# Designing a minibinder for Cmr5

The target is the CRISPR type III-B/RAMP module-associated protein Cmr5 from Blastocatellia bacterium.

Target sequence: MLTRSQKLAQLVYEKVSAHGDRSKDEKDKYGAMAQKLPVLVRTAGLAQAIAFLEAKSKSKGGEMNGHLLKDLSGVLGLSSEEFVRKCREVELIGYLRLTQDVLAALLWFKRFSVSVLEDK

Starting binder sequence: NEAKRIIEEIFSGMSKEQQEVIAKLIEKFVGDDDDDDDDEALFAEAEKLGIDLTEFFASIVRLLIALQRAQ

Predicted structure:
Amino acid sequence: MLTRSQKLAQLVYEKVSAHGDRSKDEKDKYGAMAQKLPVLVRTAGLAQAIAFLEAKSKSKGGEMNGHLLKDLSGVLGLSSEEFVRKCREVELIGYLRLTQDVLAALLWFKRFSVSVLEDK
Amino acid sequence: NEAKRIIEEIFSGMSKEQQEVIAKLIEKFVGDDDDDDDDEALFAEAEKLGIDLTEFFASIVRLLIALQRAQ
């Protein structure tokens, strides 16, 4: 039986590994943001970090940031739109819980972006 | 113009040392994201200097939106 952390890792691995055949540039963009997000959440807060990711996804050349936002949302069982809205609107206790859930997922996104997407 | 106002607001009331770190942060997070440098050291320097990173990133989001609309 998988623990909750092991189930989360499995879901994230599936999302990250789906990008394994993309170009180096695309994988680097995805991985760079995946490595930045945990620190950004801890330093600027969940709402600002996710709003930043969304803004980057809508900027020119931001397609891989959009994939990361979609993948993170999906691991949490949400559409990108629902996830962004929750990060803006959920009240204090729910916000702290969501922040914990996001950071737990981002740990695996960071680890797998390095182990799966970086060149050998 | 909106982007310029936001940038001026970000720098308003800052010391020279704070402005140098803020300029690095803007370049790193508003421009193309080609740099793999460790962001943790830059964030630590900003916090040591008393820069409110929550407020800063709220401003960065507004700046990115303003730049997008200028297109």

Every structure and effect on binding here is computed from a predicted interface, not measured.

## The acidic loop and its flanking helices

Round 1: What does E40R, in the binder's third helix, do?

Result: Predicted affinity is lower, and Glu40 stays. The charge is reversed, but neither version docks convincingly, so no contact explains the drop.

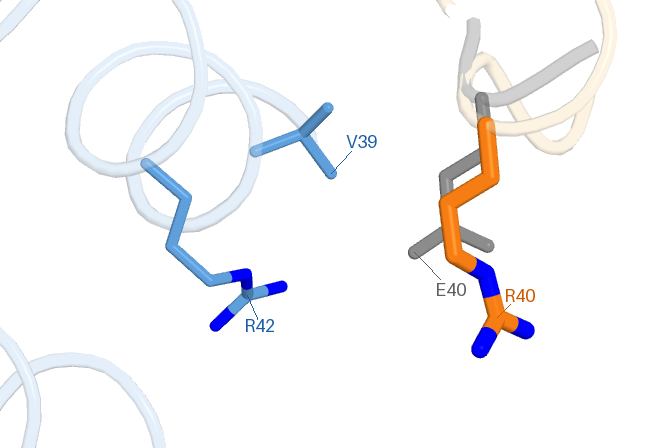
E40R near target Val39 and Arg42, with the old side chain gray, the new one orange and target residues blue. Here and below, any dashes link polar atoms that lie close in one sampled model; the text follows the consensus of the predictions, so the two can differ.

Round 2: What about K28E in the second helix, with D39K in the following loop?

Result: The pair is predicted to be deleterious and is dropped. The binder still has no reliable placement, and the effects of these charge reversals cannot be separated.

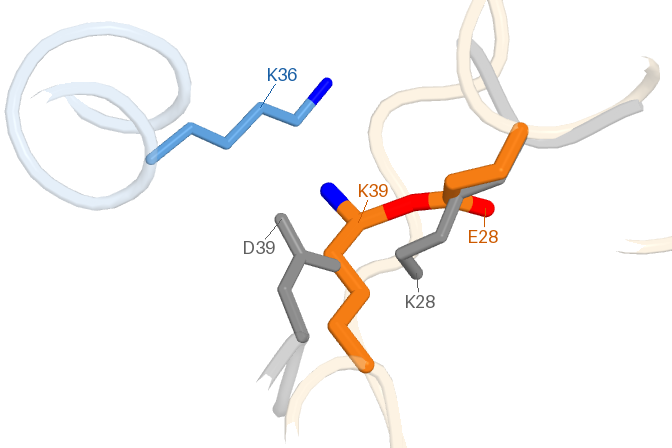
K28E and D39K, with target Lys36.

Round 3: How do F29M and F57M, in the second and fourth helices, fare?

Result: Predicted affinity is far higher, and both are carried forward. A defined complex appears. Met29 rests against target Lys36 and Phe52, and its backbone hydrogen-bonds to target Lys56. Met57 lies against target Leu40, Ala44, Gln48 and Phe52. Flexible methionine may fit this largely nonpolar patch better than a rigid ring, though neither mutation can be credited alone.

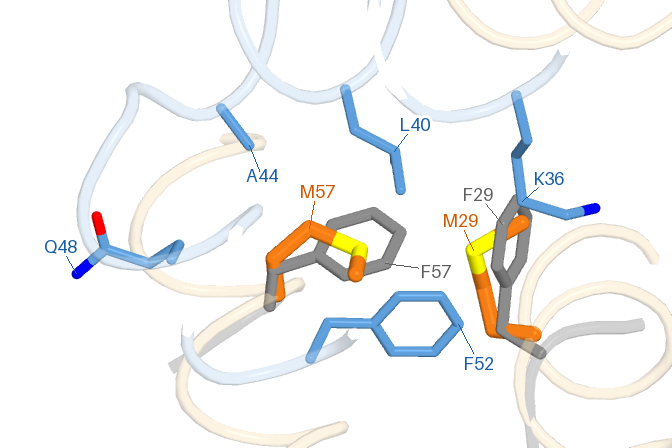
F29M and F57M among target Lys36, Leu40, Ala44, Gln48 and Phe52.

Round 4: What follows from K28L and the loop mutation D32I?

Result: The pair is predicted to be strongly deleterious and is discarded. Leu28, like the lysine, only grazes target Lys36, and position 32 makes no lasting contact either way. Met29 even gains target Leu40, so the contacts leave the loss unexplained.

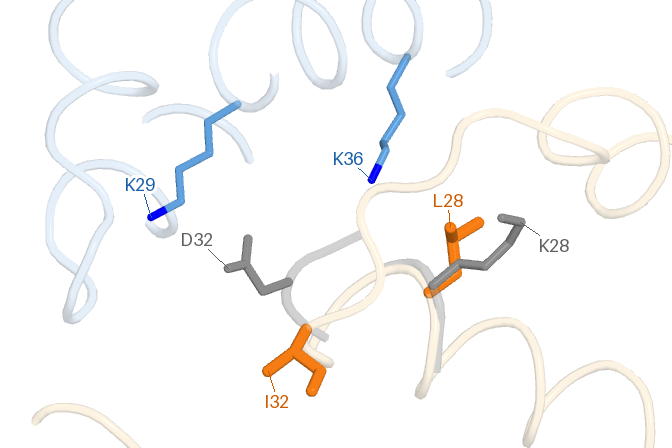
K28L and D32I, with target Lys29 and Lys36.

## From the first helix to the fourth

Round 5: Does S12A, just after the binder's first helix, matter?

Result: It is predicted to be neutral, and Ser12 is retained. Neither side chain engages the target steadily, which probably explains the indifference.

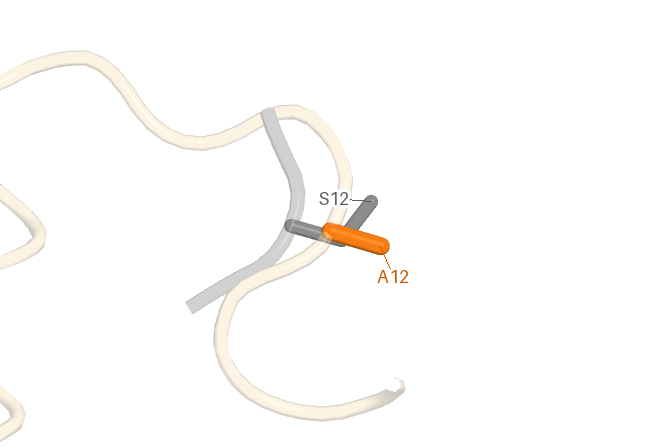
S12A, with no target residue close enough to draw.

Round 6: What happens with E8K in the first helix and T54A in the fourth?

Result: Predicted affinity is about the same, and neither is adopted. Position 8 has no stable target partner. Thr54 hydrogen-bonds to the backbone of target Ala44 and touches target Gln48, whereas Ala54 simply sits against Ala44.

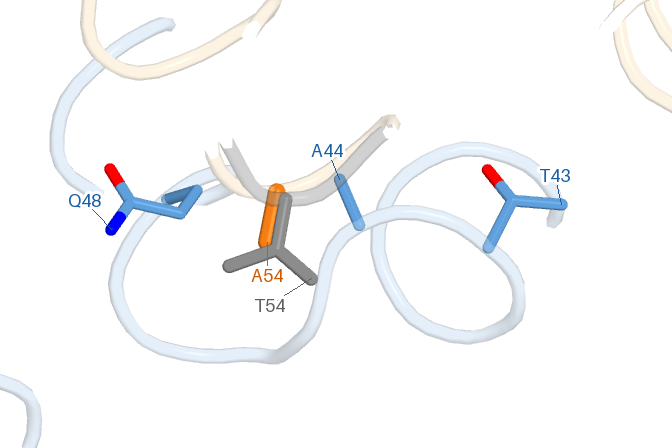
T54A beside target Thr43, Ala44 and Gln48.

Round 7: How does the binder respond to D34R in the loop and A58L in the fourth helix?

Result: Predicted affinity falls, so both are set aside. Asp34 lies near the like-charged target Asp28, while Arg34 forms a salt bridge with target Asp25 and contacts target Asp28 and Lys29. Position 58 only skims target Gln48 before and after. The apparently better charge pairing does not account for the decline.

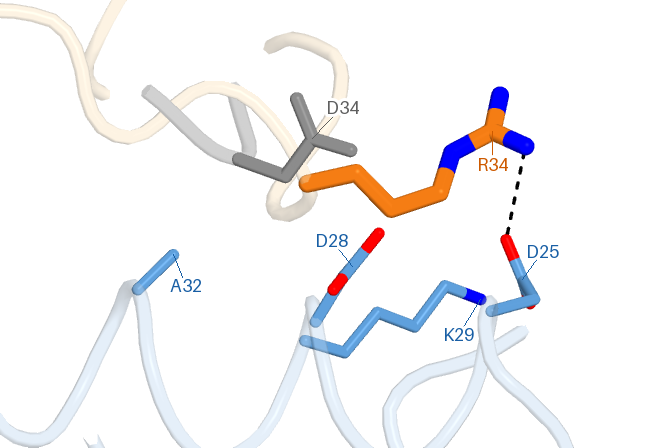
D34R near target Asp25, Asp28, Lys29 and Ala32.

Round 8: What is the effect of L64F, farther along the fourth helix?

Result: The mutation is predicted to be highly deleterious, and Leu64 stays. Leucine nestles against target Phe52, Ala55 and Lys56, but with phenylalanine the binder has no dependable placement. The ring may be the wrong shape for this site.

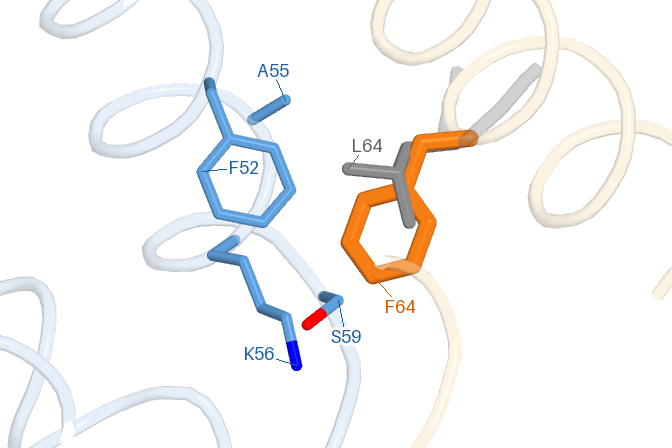
L64F beside target Phe52, Ala55, Lys56 and Ser59.

## The loop and the start of the fourth helix

Round 9: What does D36Y do in the binder's loop?

Result: It is predicted to be beneficial and joins the best design so far. Asp36 touches only target Gln35. Tyr36 hydrogen-bonds to the backbone of target Lys27 and spreads across target Asp28, Gly31, Gln35, Ser113, Val114 and Glu118. Its ring probably covers surface that aspartate cannot reach, with the hydroxyl as an anchor. Elsewhere, binder Glu47 meets target Thr43, and Thr54 leaves target Gln48.

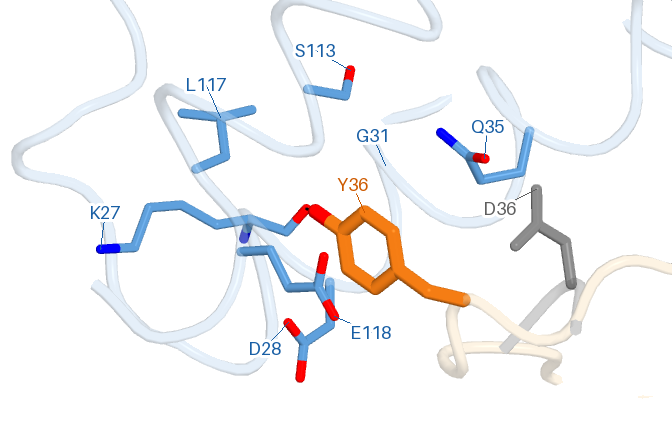
D36Y, with the old binder laid onto the new pose, among target Lys27, Asp28, Gly31, Gln35, Ser113, Leu117 and Glu118.

Round 10: How does L53T, in the fourth helix, fare?

Result: Predicted affinity is lower, so Leu53 remains. Leucine leans on target Thr43, while threonine hydrogen-bonds to that residue's backbone. The loop's contacts also shift, and binder Asp33 loses its salt bridge to target Lys36. The new hydrogen bond apparently does not repay these losses.

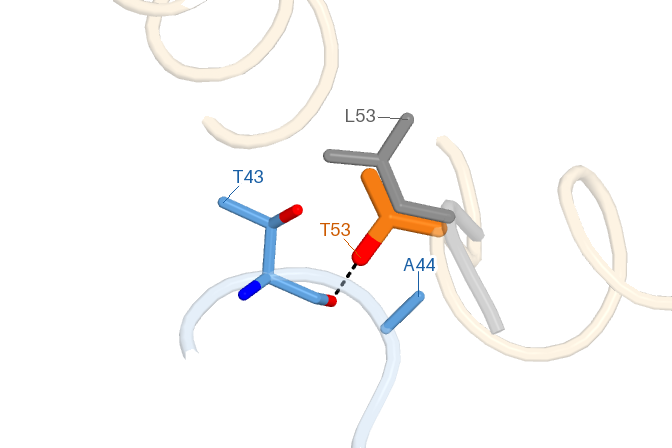
L53T beside target Thr43 and Ala44.

Round 11: What does T54A do on its own?

Result: Predicted affinity is essentially unchanged, and Thr54 is kept. A hydrogen bond to the backbone of target Ala44 again gives way to simple contact, suggesting that this bond is dispensable.

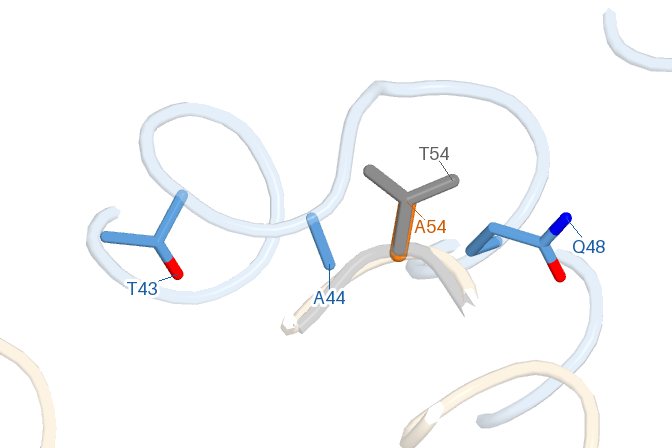
T54A with target Thr43, Ala44 and Gln48.

## Around the target's Phe52 and Lys36

Round 12: What comes of M29F together with I60Y in the fourth helix?

Result: Predicted affinity drops sharply, and both are rejected. Met29 and Ile60 each contact target Phe52, but the mutant cannot be placed with confidence. The larger rings may crowd that spot, though either mutation could be responsible.

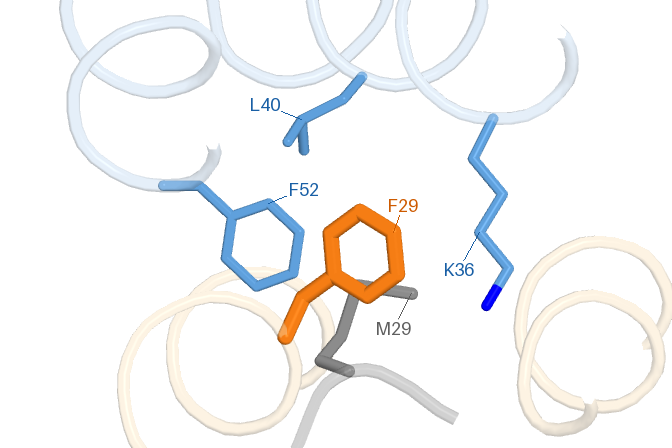
M29F near target Lys36, Leu40 and Phe52.

Round 13: What about D39Q with L64M?

Result: This pair is predicted to be strongly deleterious and is not kept. It removes the charge behind Asp39's salt bridge to target Lys36 and replaces the branched leucine against target Phe52, Ala55 and Lys56. The docking becomes uncertain, and the blame cannot be divided.

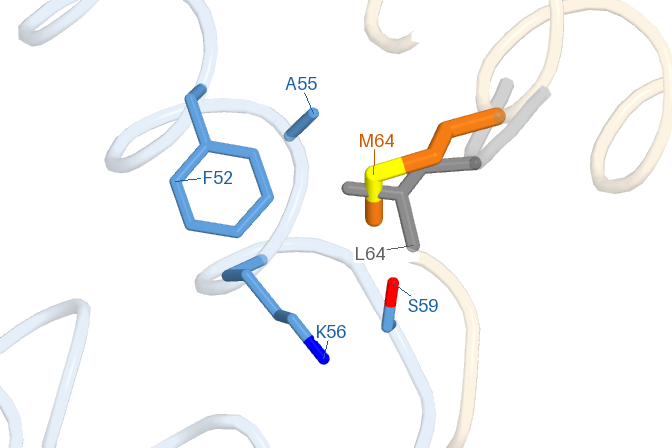
L64M beside target Phe52, Ala55, Lys56 and Ser59.

Round 14: Does K28R, in the second helix, make a difference?

Result: Predicted affinity is higher, and Arg28 is carried forward. Lys28 only brushes target Lys36, and Arg28 puts a like charge close to it, which does not explain a gain. The benefit may be indirect: binder Asp38 now contacts target Gln35, and Asp34 no longer sits near the like-charged target Asp25.

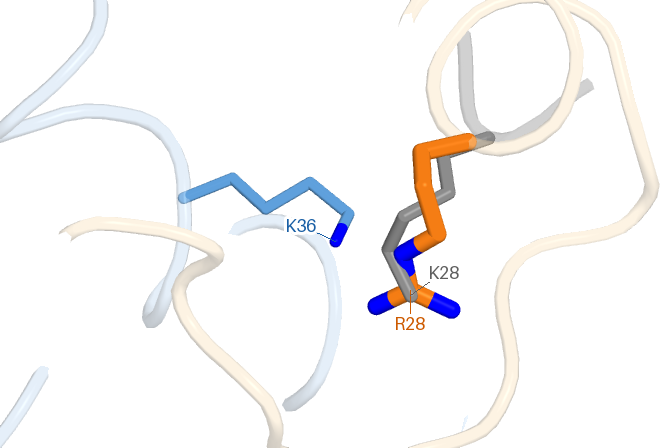
K28R near target Lys36.

Round 15: What happens with L64T?

Result: Predicted affinity is far lower, so Leu64 stays. Threonine still touches target Ala55 and Lys56 but no longer reaches Phe52, and binder Asp34 again approaches target Asp25. Since phenylalanine also fares badly here, the site seems to need leucine's particular size and shape as well as its nonpolar character.

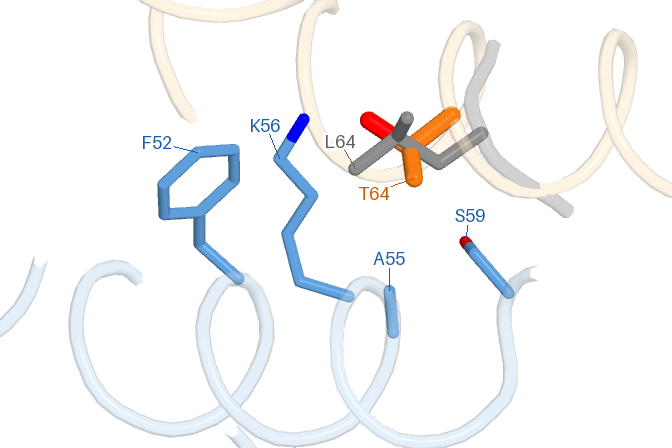
L64T with target Phe52, Ala55, Lys56 and Ser59.

## The loop near the target's Gln35

Round 16: What is the effect of Y36H?

Result: It is predicted to be highly deleterious, and Tyr36 remains. Histidine hydrogen-bonds to target Gln35 but gives up tyrosine's broad footprint and its bond to the backbone of target Lys27. Binder Asp38 also loses target Gln35 and its salt bridge to target Lys110. The smaller ring seems unable to hold the loop in place.

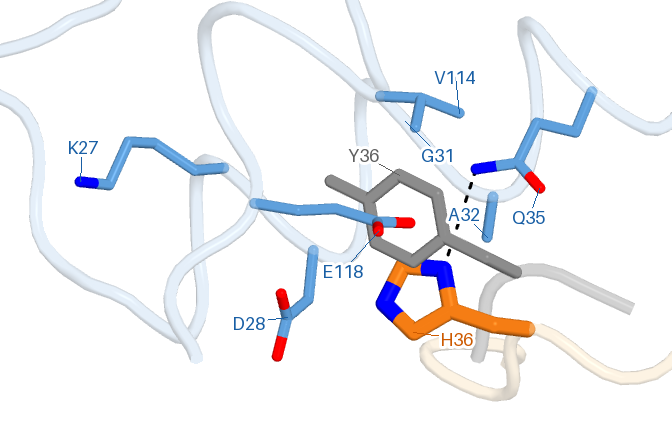
Y36H among target Lys27, Asp28, Gly31, Gln35, Val114 and Glu118.

Round 17: How do the reversions M29F and Y36D fare together?

Result: Predicted affinity is much lower, and neither is kept. Phe29 preserves methionine's contacts and adds target Leu40. Asp36 makes no lasting contact, and binder Asp38 again loses target Gln35 and Lys110. The contacts point toward the missing tyrosine, although Phe29 may contribute.

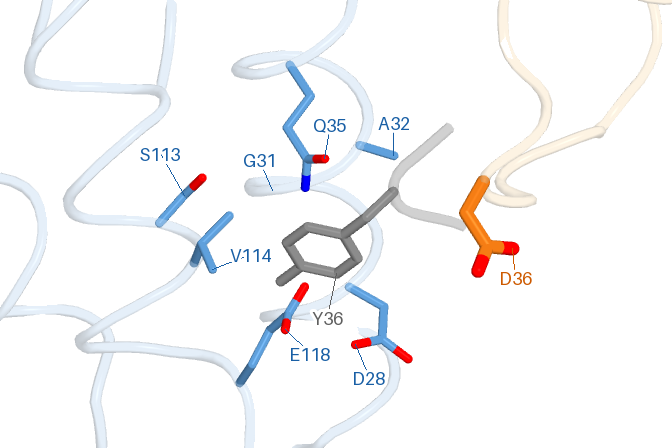
Y36D near target Asp28, Gly31, Gln35, Ser113, Val114 and Glu118.

## What Cmr5 wants from a binder

The best design overall comes from round 14 and carries K28R, F29M, D36Y and F57M. It has a confidently modelled interface and far higher predicted affinity than the start.

Final binder sequence: NEAKRIIEEIFSGMSKEQQEVIAKLIERMVGDDDDYDDDEALFAEAEKLGIDLTEFMASIVRLLIALQRAQ

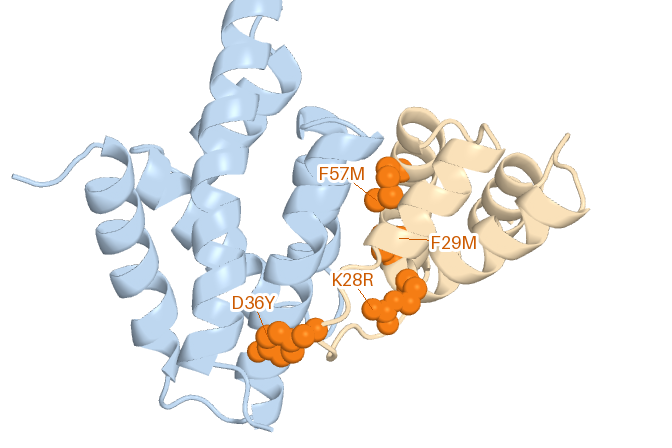
The final complex, with the target pale blue, the binder pale orange and the side chains that differ from the start as orange spheres.

The predictions favor nonpolar side chains around target Leu40 and Phe52, supplied by binder Met29, Phe43, Met57, Ile60, Val61 and Leu64. The methionines are supported as a pair, and Leu64 outperforms both phenylalanine and threonine. Leucine is also preferred to threonine at binder position 53, against target Thr43.

In the loop, they favor tyrosine at position 36, reaching from target Lys27 to Glu118, with arginine at position 28 in the preceding helix. Acidic binder residues complement the target's positive charges in the model: Asp33 and Asp39 pair with Lys36, Asp38 with Lys110, and Glu40 with Arg42, though their individual worth in this complex is untested.

Binder positions 8, 12 and 54 appear tolerant of the substitutions tried. The predictions argue against shrinking Tyr36, replacing Leu64, making position 53 polar, or introducing aromatic rings at 29 and 60 together.